How does a small protein grip a surface where greasy side chains lie among charged ones? It has to shield the first kind from water without leaving the second short of partners. The surface here belongs to riboflavin kinase from the Microgenomates group, and the binder is a nanobody.

The target sequence: MINRWFREKVVKGDGSGKKIGFPTLNLDKQKLEGKIKEGIYACLVRYKKKVYPGVLFYGPRLVKRESHNVLEIYVIDFDKNIYGRKIEYKVKNFIRKVKNFKGTKELREEIAKDVAKTLKLLTNTKV

The starting nanobody: QVQLQESGGGLVQAGGSLRLSCAASGSLSSFTVVGWYRQAPGKQREFVAISIRGTPYYAGSVKGRFTISRDNAKNTVYLQMNSLEPEDTAVYYCNVHRGLDQYWGQGTQVTVSA

The predicted pose of the binder on its target:
Amino acid sequence: MINRWFREKVVKGDGSGKKIGFPTLNLDKQKLEGKIKEGIYACLVRYKKKVYPGVLFYGPRLVKRESHNVLEIYVIDFDKNIYGRKIEYKVKNFIRKVKNFKGTKELREEIAKDVAKTLKLLTNTKV
Amino acid sequence: QVQLQESGGGLVQAGGSLRLSCAASGSLSSFTVVGWYRQAPGKQREFVAISIRGTPYYAGSVKGRFTISRDNAKNTVYLQMNSLEPEDTAVYYCNVHRGLDQYWGQGTQVTVSA
Repeated sequence: MINRWFREKVVKGDGSGKKIGFPTLNLDKQKLEGKIKEGIYACLVRYKKKVYPGVLFYGPRLVKRESHNVLEIYVIDFDKNIYGRKIEYKVKNFIRKVKNFKGTKELREEIAKDVAKTLKLLTNTKV
Repeated sequence: QVQLQESGGGLVQAGGSLRLSCAASGSLSSFTVVGWYRQAPGKQREFVAISIRGTPYYAGSVKGRFTISRDNAKNTVYLQMNSLEPEDTAVYYCNVHRGLDQYWGQGTQVTVSA
């Protein structure tokens, strides 16, 4: 069980999450690789001493036909451009396996379900 | 800090409609995520509908039948439920979220008879 804060620099991504209404922070996966299985996780994100709920994606982006793993976090209720800045994150609950989708509508719907499940799971989380 | 109170539940025949309201004790304008969840007896609380920055999303089982909306002037979140089915029977809870600050109502019972 990994119960620690990881600190990572936010790197430039391709902006695809933003186009579907769920902008993500792209992070180096090295410290996390081999420690969790591929999937979608509830997580906490800390930036400038404030903590946010997040949806963490670790795995291949199957909709882009990519086979290598990436690490992305959609930070709920967070709308700041922090490219080049560092954030901390803590992995919480496993939500689901990585999936491929027929189109962007289905992807958006699944991410919204991930958000809803994350918020429910993080109810009463103390920070 | 913010208190939520659901209303509008009750008993309805299959095919009927109900409108749930969730009145907040304070301003909802700072909450970017508002939602409705439900819990049937013996089951876990499940997602029904959420609005993320004004864009609505629905569970597959209610899509096309339910509509989430809100009226910030009245500090109220709504769930319009049409074409109700017995499987929609549950306690319905509203929820609002701002960062890790989240608030839940106490729930309102919806019972759909065959």

Every structure, and every judgment that binding rises, falls or holds, is computed rather than measured. Numbering is sequential along each chain, not by an antibody scheme. Each candidate makes substitutions in the template, the best binder so far.

Which binds more strongly, the starting template or a candidate with serine in place of Val33 and methionine in place of Gly99? Neither; they are predicted to be about equal, so the template stays. Ser33 gives up valine's contact with target Leu119, while Met99 adds packing against target Lys50 and Tyr52. Perhaps loss and gain cancel.

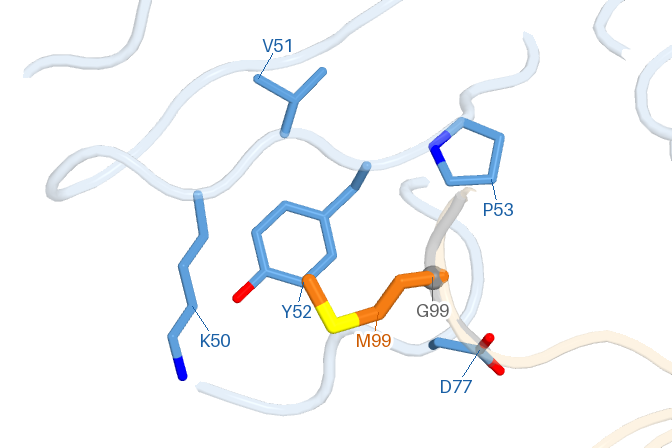
Methionine (orange) in place of Gly99 (gray), with target residues including Lys50, Tyr52 and Asp77 in blue. Each close-up shows one of several predicted models, with close polar atoms joined by dashes; the description keeps to bonds found in a majority of the models.

What follows from serine in place of Thr32 and proline in place of Ile52? Engagement is predicted to be far weaker. Ser32 keeps the hydrogen bond to target Asp77, but Pro52 loses isoleucine's packing on target Phe22 and Val115, and some framework contacts disappear. Proline is the likelier cause.

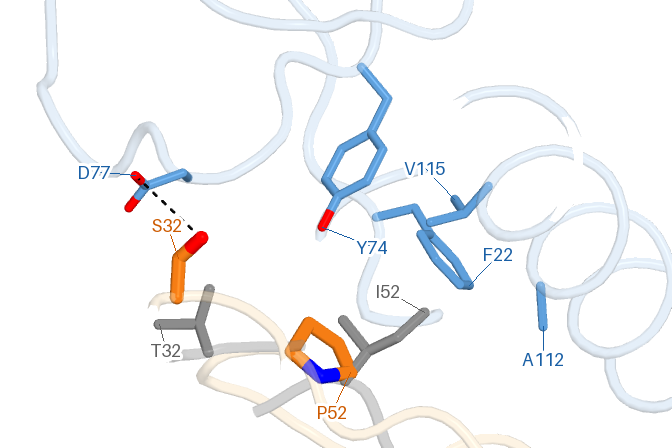
Proline in place of Ile52 and serine in place of Thr32, with target Phe22, Asp77 and Val115.

What is the verdict on asparagine in place of Phe31 and glutamate in place of Gly99? Favorable: predicted binding is stronger, and this becomes the template. Asn31 meets target Asp77, where phenylalanine had no steady partner. Glu99 trades a backbone hydrogen bond to that aspartate for a salt bridge to target Lys50 and packing on Tyr52. The whole pose shifts too, and neither substitution can claim sole credit.

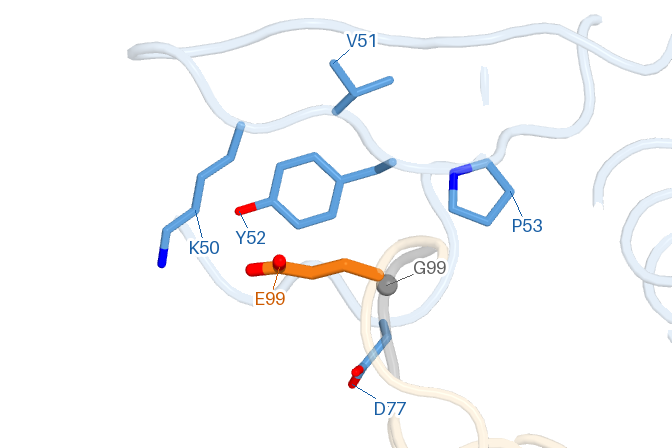
Glutamate in place of Gly99, with target Lys50, Tyr52 and Asp77.

True or false: isoleucine in place of Val33, with asparagine in place of Ile50, strengthens binding? False; predicted binding is far weaker. The original residues rest on Leu119 and Ala116 of a target helix. A polar amide may suit that nonpolar face poorly, but the candidate yields no reliable structure to check.

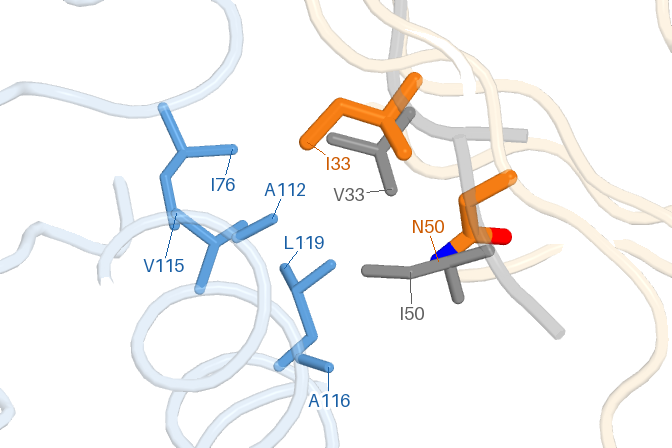
Isoleucine in place of Val33 and asparagine in place of Ile50, with target Ala116 and Leu119.

Does aspartate in place of Glu99 weaken or strengthen binding? It weakens it, in the prediction. The salt bridge to target Lys50 survives, but the side chain, one carbon shorter, no longer lies against target Tyr52. Reach seems to matter even when charge is conserved.

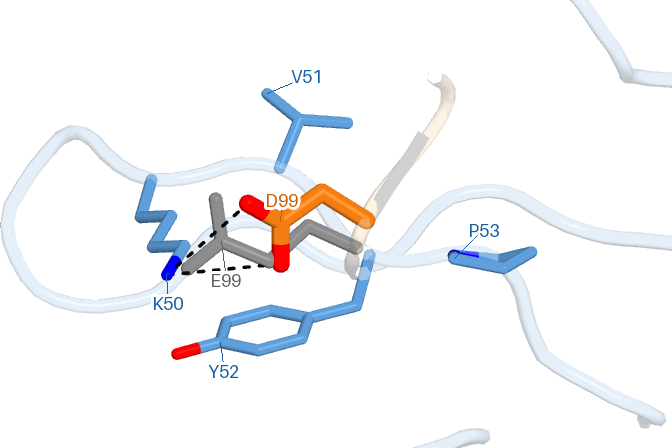
Aspartate in place of Glu99, with target Lys50 and Tyr52.

What is the likely effect of tyrosine in place of Arg53? A large predicted loss. This CDR2 arginine lies along target Gly21, Phe22, Pro23 and Tyr74, hydrogen bonding to the glycine's backbone. Tyrosine bonds to the backbone of target Phe78 but leaves Gly21 and Phe22. A rigid ring probably follows this loop less well than a long, flexible chain.

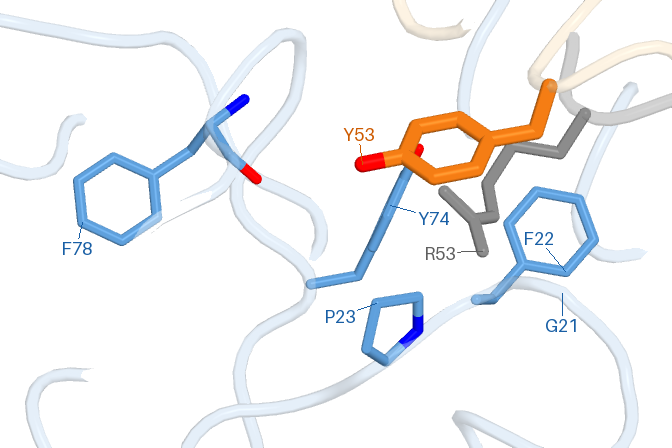
Tyrosine in place of Arg53, with target Gly21, Phe22 and Phe78.

How does glutamate in place of Tyr57, with isoleucine in place of Leu100, rank against the template? The template is predicted to bind more strongly. Tyr57 covers target Ala112, Lys113 and Ala116, whereas glutamate touches only the lysine. Ile100 gains a backbone hydrogen bond to target Val51 but loses Leu44. Either loss of nonpolar contact could be responsible.

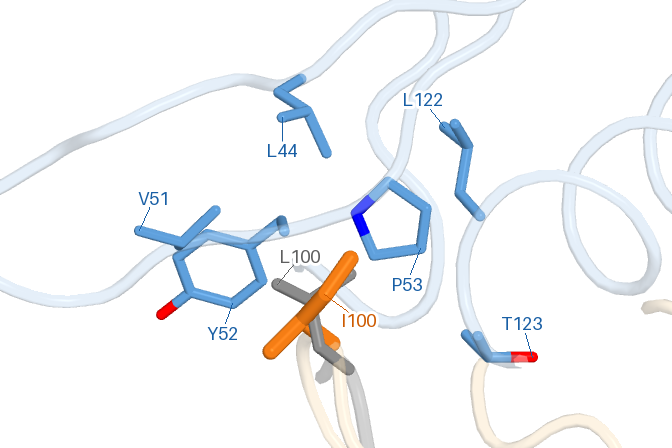
Isoleucine in place of Leu100, with target Leu44, Val51 and Pro53.

What should we expect from leucine in place of Ile52 and phenylalanine in place of Leu100? Much weaker predicted engagement. In the template, Ile52 sits on target Phe22 and Ala112, and Leu100 on target Leu44, Val51 and Pro53. Both replacements are hydrophobic, which suggests that shape matters, but no dependable pose emerges to locate the trouble.

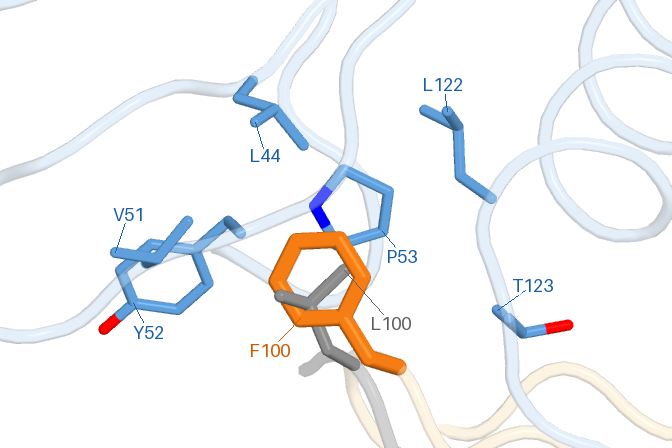
Phenylalanine in place of Leu100, with target Leu44, Val51 and Pro53.

How should we judge arginine in place of Tyr57 and phenylalanine in place of Glu99? Indifferent: predicted binding hardly changes, and the template stands. Arg57 retains target Ala112 and Lys113, though not Ala116. Phe99 forfeits the salt bridge but leans on target Lys50 and Tyr52, so packing may stand in for charge here.

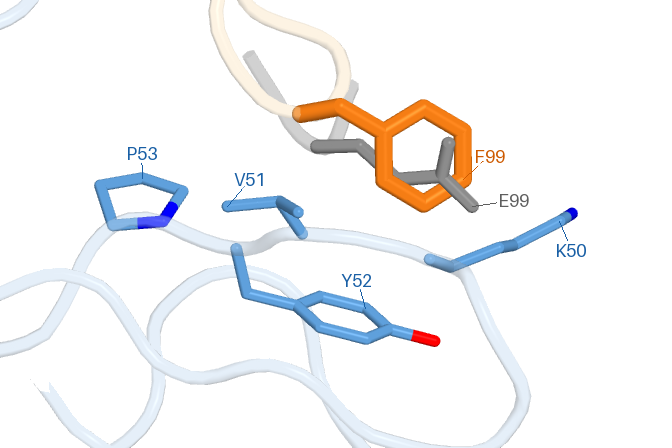
Phenylalanine in place of Glu99, with target Lys50 and Tyr52.

Is it true that lysine in place of Asn31, with valine in place of Ile52, strengthens binding? True; predicted binding improves, and both enter the template. Asparagine merely touches target Asp77, while lysine forms a salt bridge with it and extends to Phe78 and Asp79. Val52 keeps target Phe22 and Ala112 and adds Val115. The gain could come from positive charge beside an acidic loop, a snugger nonpolar fit, or both.

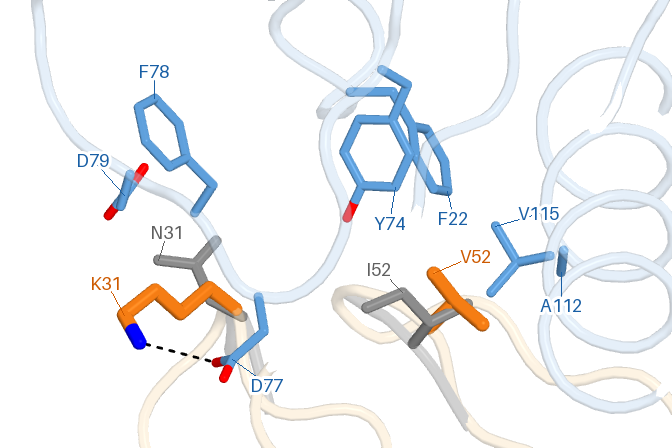
Valine in place of Ile52 and lysine in place of Asn31, with target Phe22, Asp77, Asp79 and Val115.

Does phenylalanine in place of Tyr57 weaken or strengthen binding? Neither; predicted binding is steady, and tyrosine stays. Both rings cover target Ala112, Lys113 and Ala116, so the hydroxyl appears dispensable.

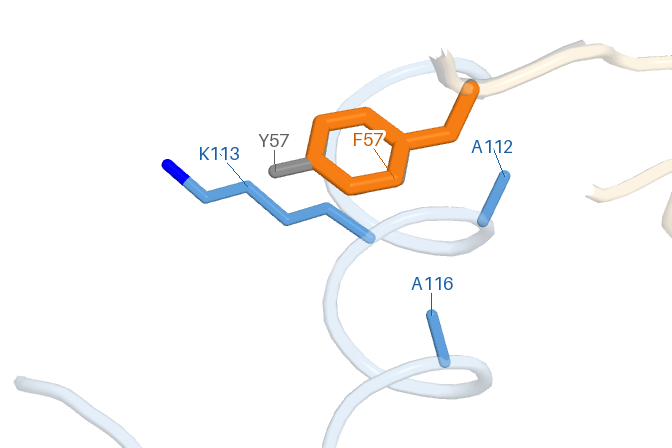
Phenylalanine in place of Tyr57, with target Ala112, Lys113 and Ala116.

What is serine in place of Leu100 likely to do? Reduce binding, the prediction says. Serine touches target Tyr52 but abandons Leu44, Val51 and Pro53, and binder Lys31 loses its salt bridge. A small polar group presumably cannot cover that greasy patch.

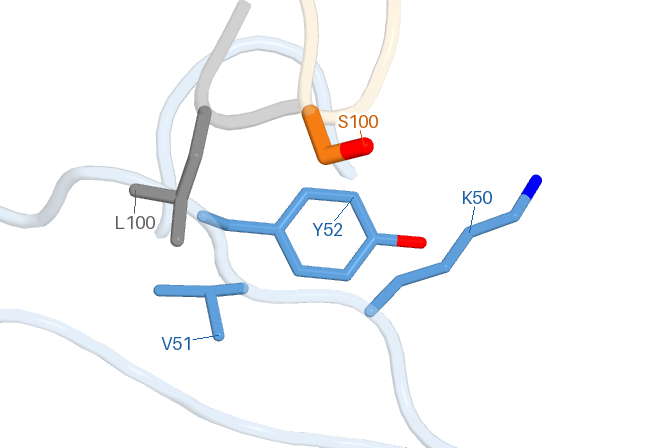
Serine in place of Leu100, with the old binder laid onto the new pose beside target Lys50, Val51 and Tyr52.

Which ranks higher, the template or a candidate with glycine in place of Val52 and threonine in place of Pro56? The template, by a wide predicted margin. Glycine has no side chain to offer target Phe22, Ala112 and Val115, and both substitutions could loosen CDR2. Without a trustworthy pose, that remains conjecture.

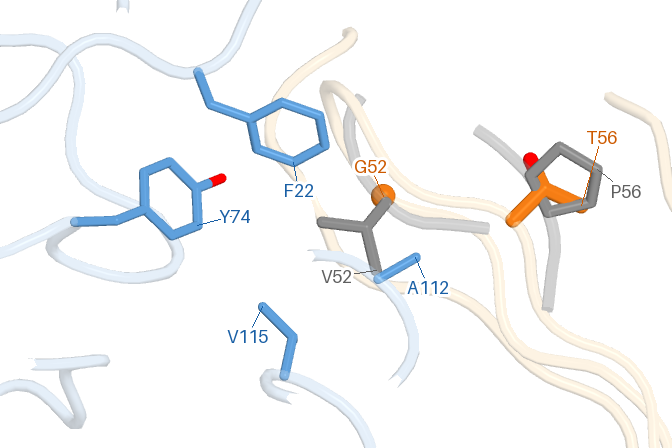
Glycine in place of Val52 and threonine in place of Pro56, laid onto the template's pose beside target Phe22, Ala112 and Val115.

What happens with phenylalanine in place of Tyr57 and tyrosine in place of Leu100? Predicted engagement falls sharply. Phe57 slips off target Ala116, and Tyr100 keeps only target Val51. Since Phe57 alone is neutral, suspicion falls on Tyr100, probably too bulky for leucine's niche.

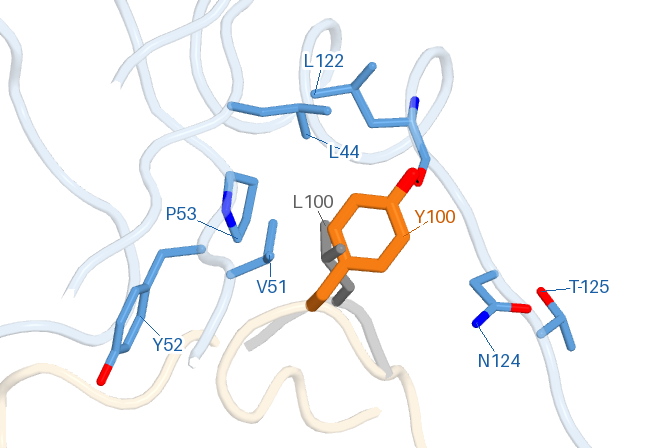
Tyrosine in place of Leu100, with target Leu44, Val51 and Pro53.

What is the verdict on asparagine in place of Lys31 and isoleucine in place of Val33? Unfavorable: weaker predicted binding. Asn31 exchanges the salt bridge with target Asp77 for a hydrogen bond to Asp79, while Ile33 keeps target Leu119 and adds Ile76. The lost charge pair may outweigh these additions, though isoleucine's bulk could also cost something.

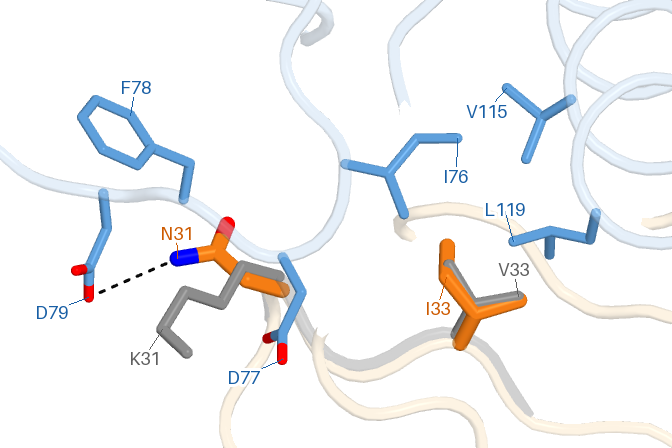
Asparagine in place of Lys31 and isoleucine in place of Val33, with target Ile76, Asp77, Asp79 and Leu119.

True or false: glutamine in place of Pro56 strengthens binding? True; predicted binding improves, and the candidate becomes the template. Proline only grazes target Glu109 and Ala112, and glutamine just brushes Glu109. Target Val115 passes from binder Val52 to Val33, but the contacts do not really explain the gain.

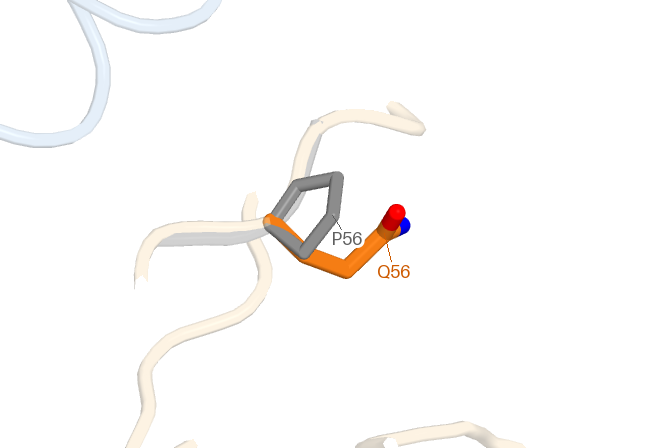
Glutamine in place of Pro56, with no target residue near enough to draw.

The best design carries Lys31, Val52, Gln56 and Glu99 as its substitutions. Its interface is modelled with confidence, and it is predicted to bind far better than the starting nanobody.

Its sequence: QVQLQESGGGLVQAGGSLRLSCAASGSLSSKTVVGWYRQAPGKQREFVAISVRGTQYYAGSVKGRFTISRDNAKNTVYLQMNSLEPEDTAVYYCNVHRELDQYWGQGTQVTVSA

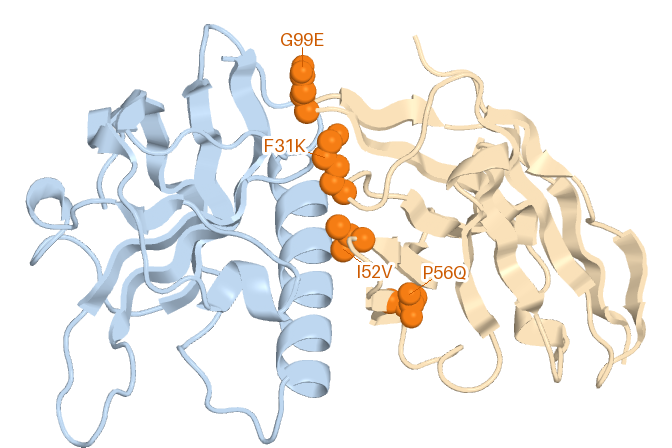
The final complex, target pale blue and binder pale orange, with side chains that differ from the start as orange spheres.

So what does this target want? The predictions favor well-fitted nonpolar side chains: leucine at binder position 100 for target Leu44, Val51 and Pro53, and valine or isoleucine at 52 for target Phe22 and Ala112. Binder Val33, Ile50 and Tyr57 cover the target helix, with phenylalanine serving about equally at 57. Around these, they favor lysine at 31 beside target Asp77, arginine at 53 along the target's Phe22 loop, and a residue at 99, such as glutamate, long enough to reach target Lys50 and Tyr52. Glutamine is preferred to proline at 56, for unclear reasons.

The predictions argue against tyrosine at 53, aspartate at 99, and serine or probably an aromatic ring at 100. Proline, glycine or leucine at 52, isoleucine at 33, asparagine at 50 and glutamate at 57 also deserve caution, though each appears only alongside another substitution.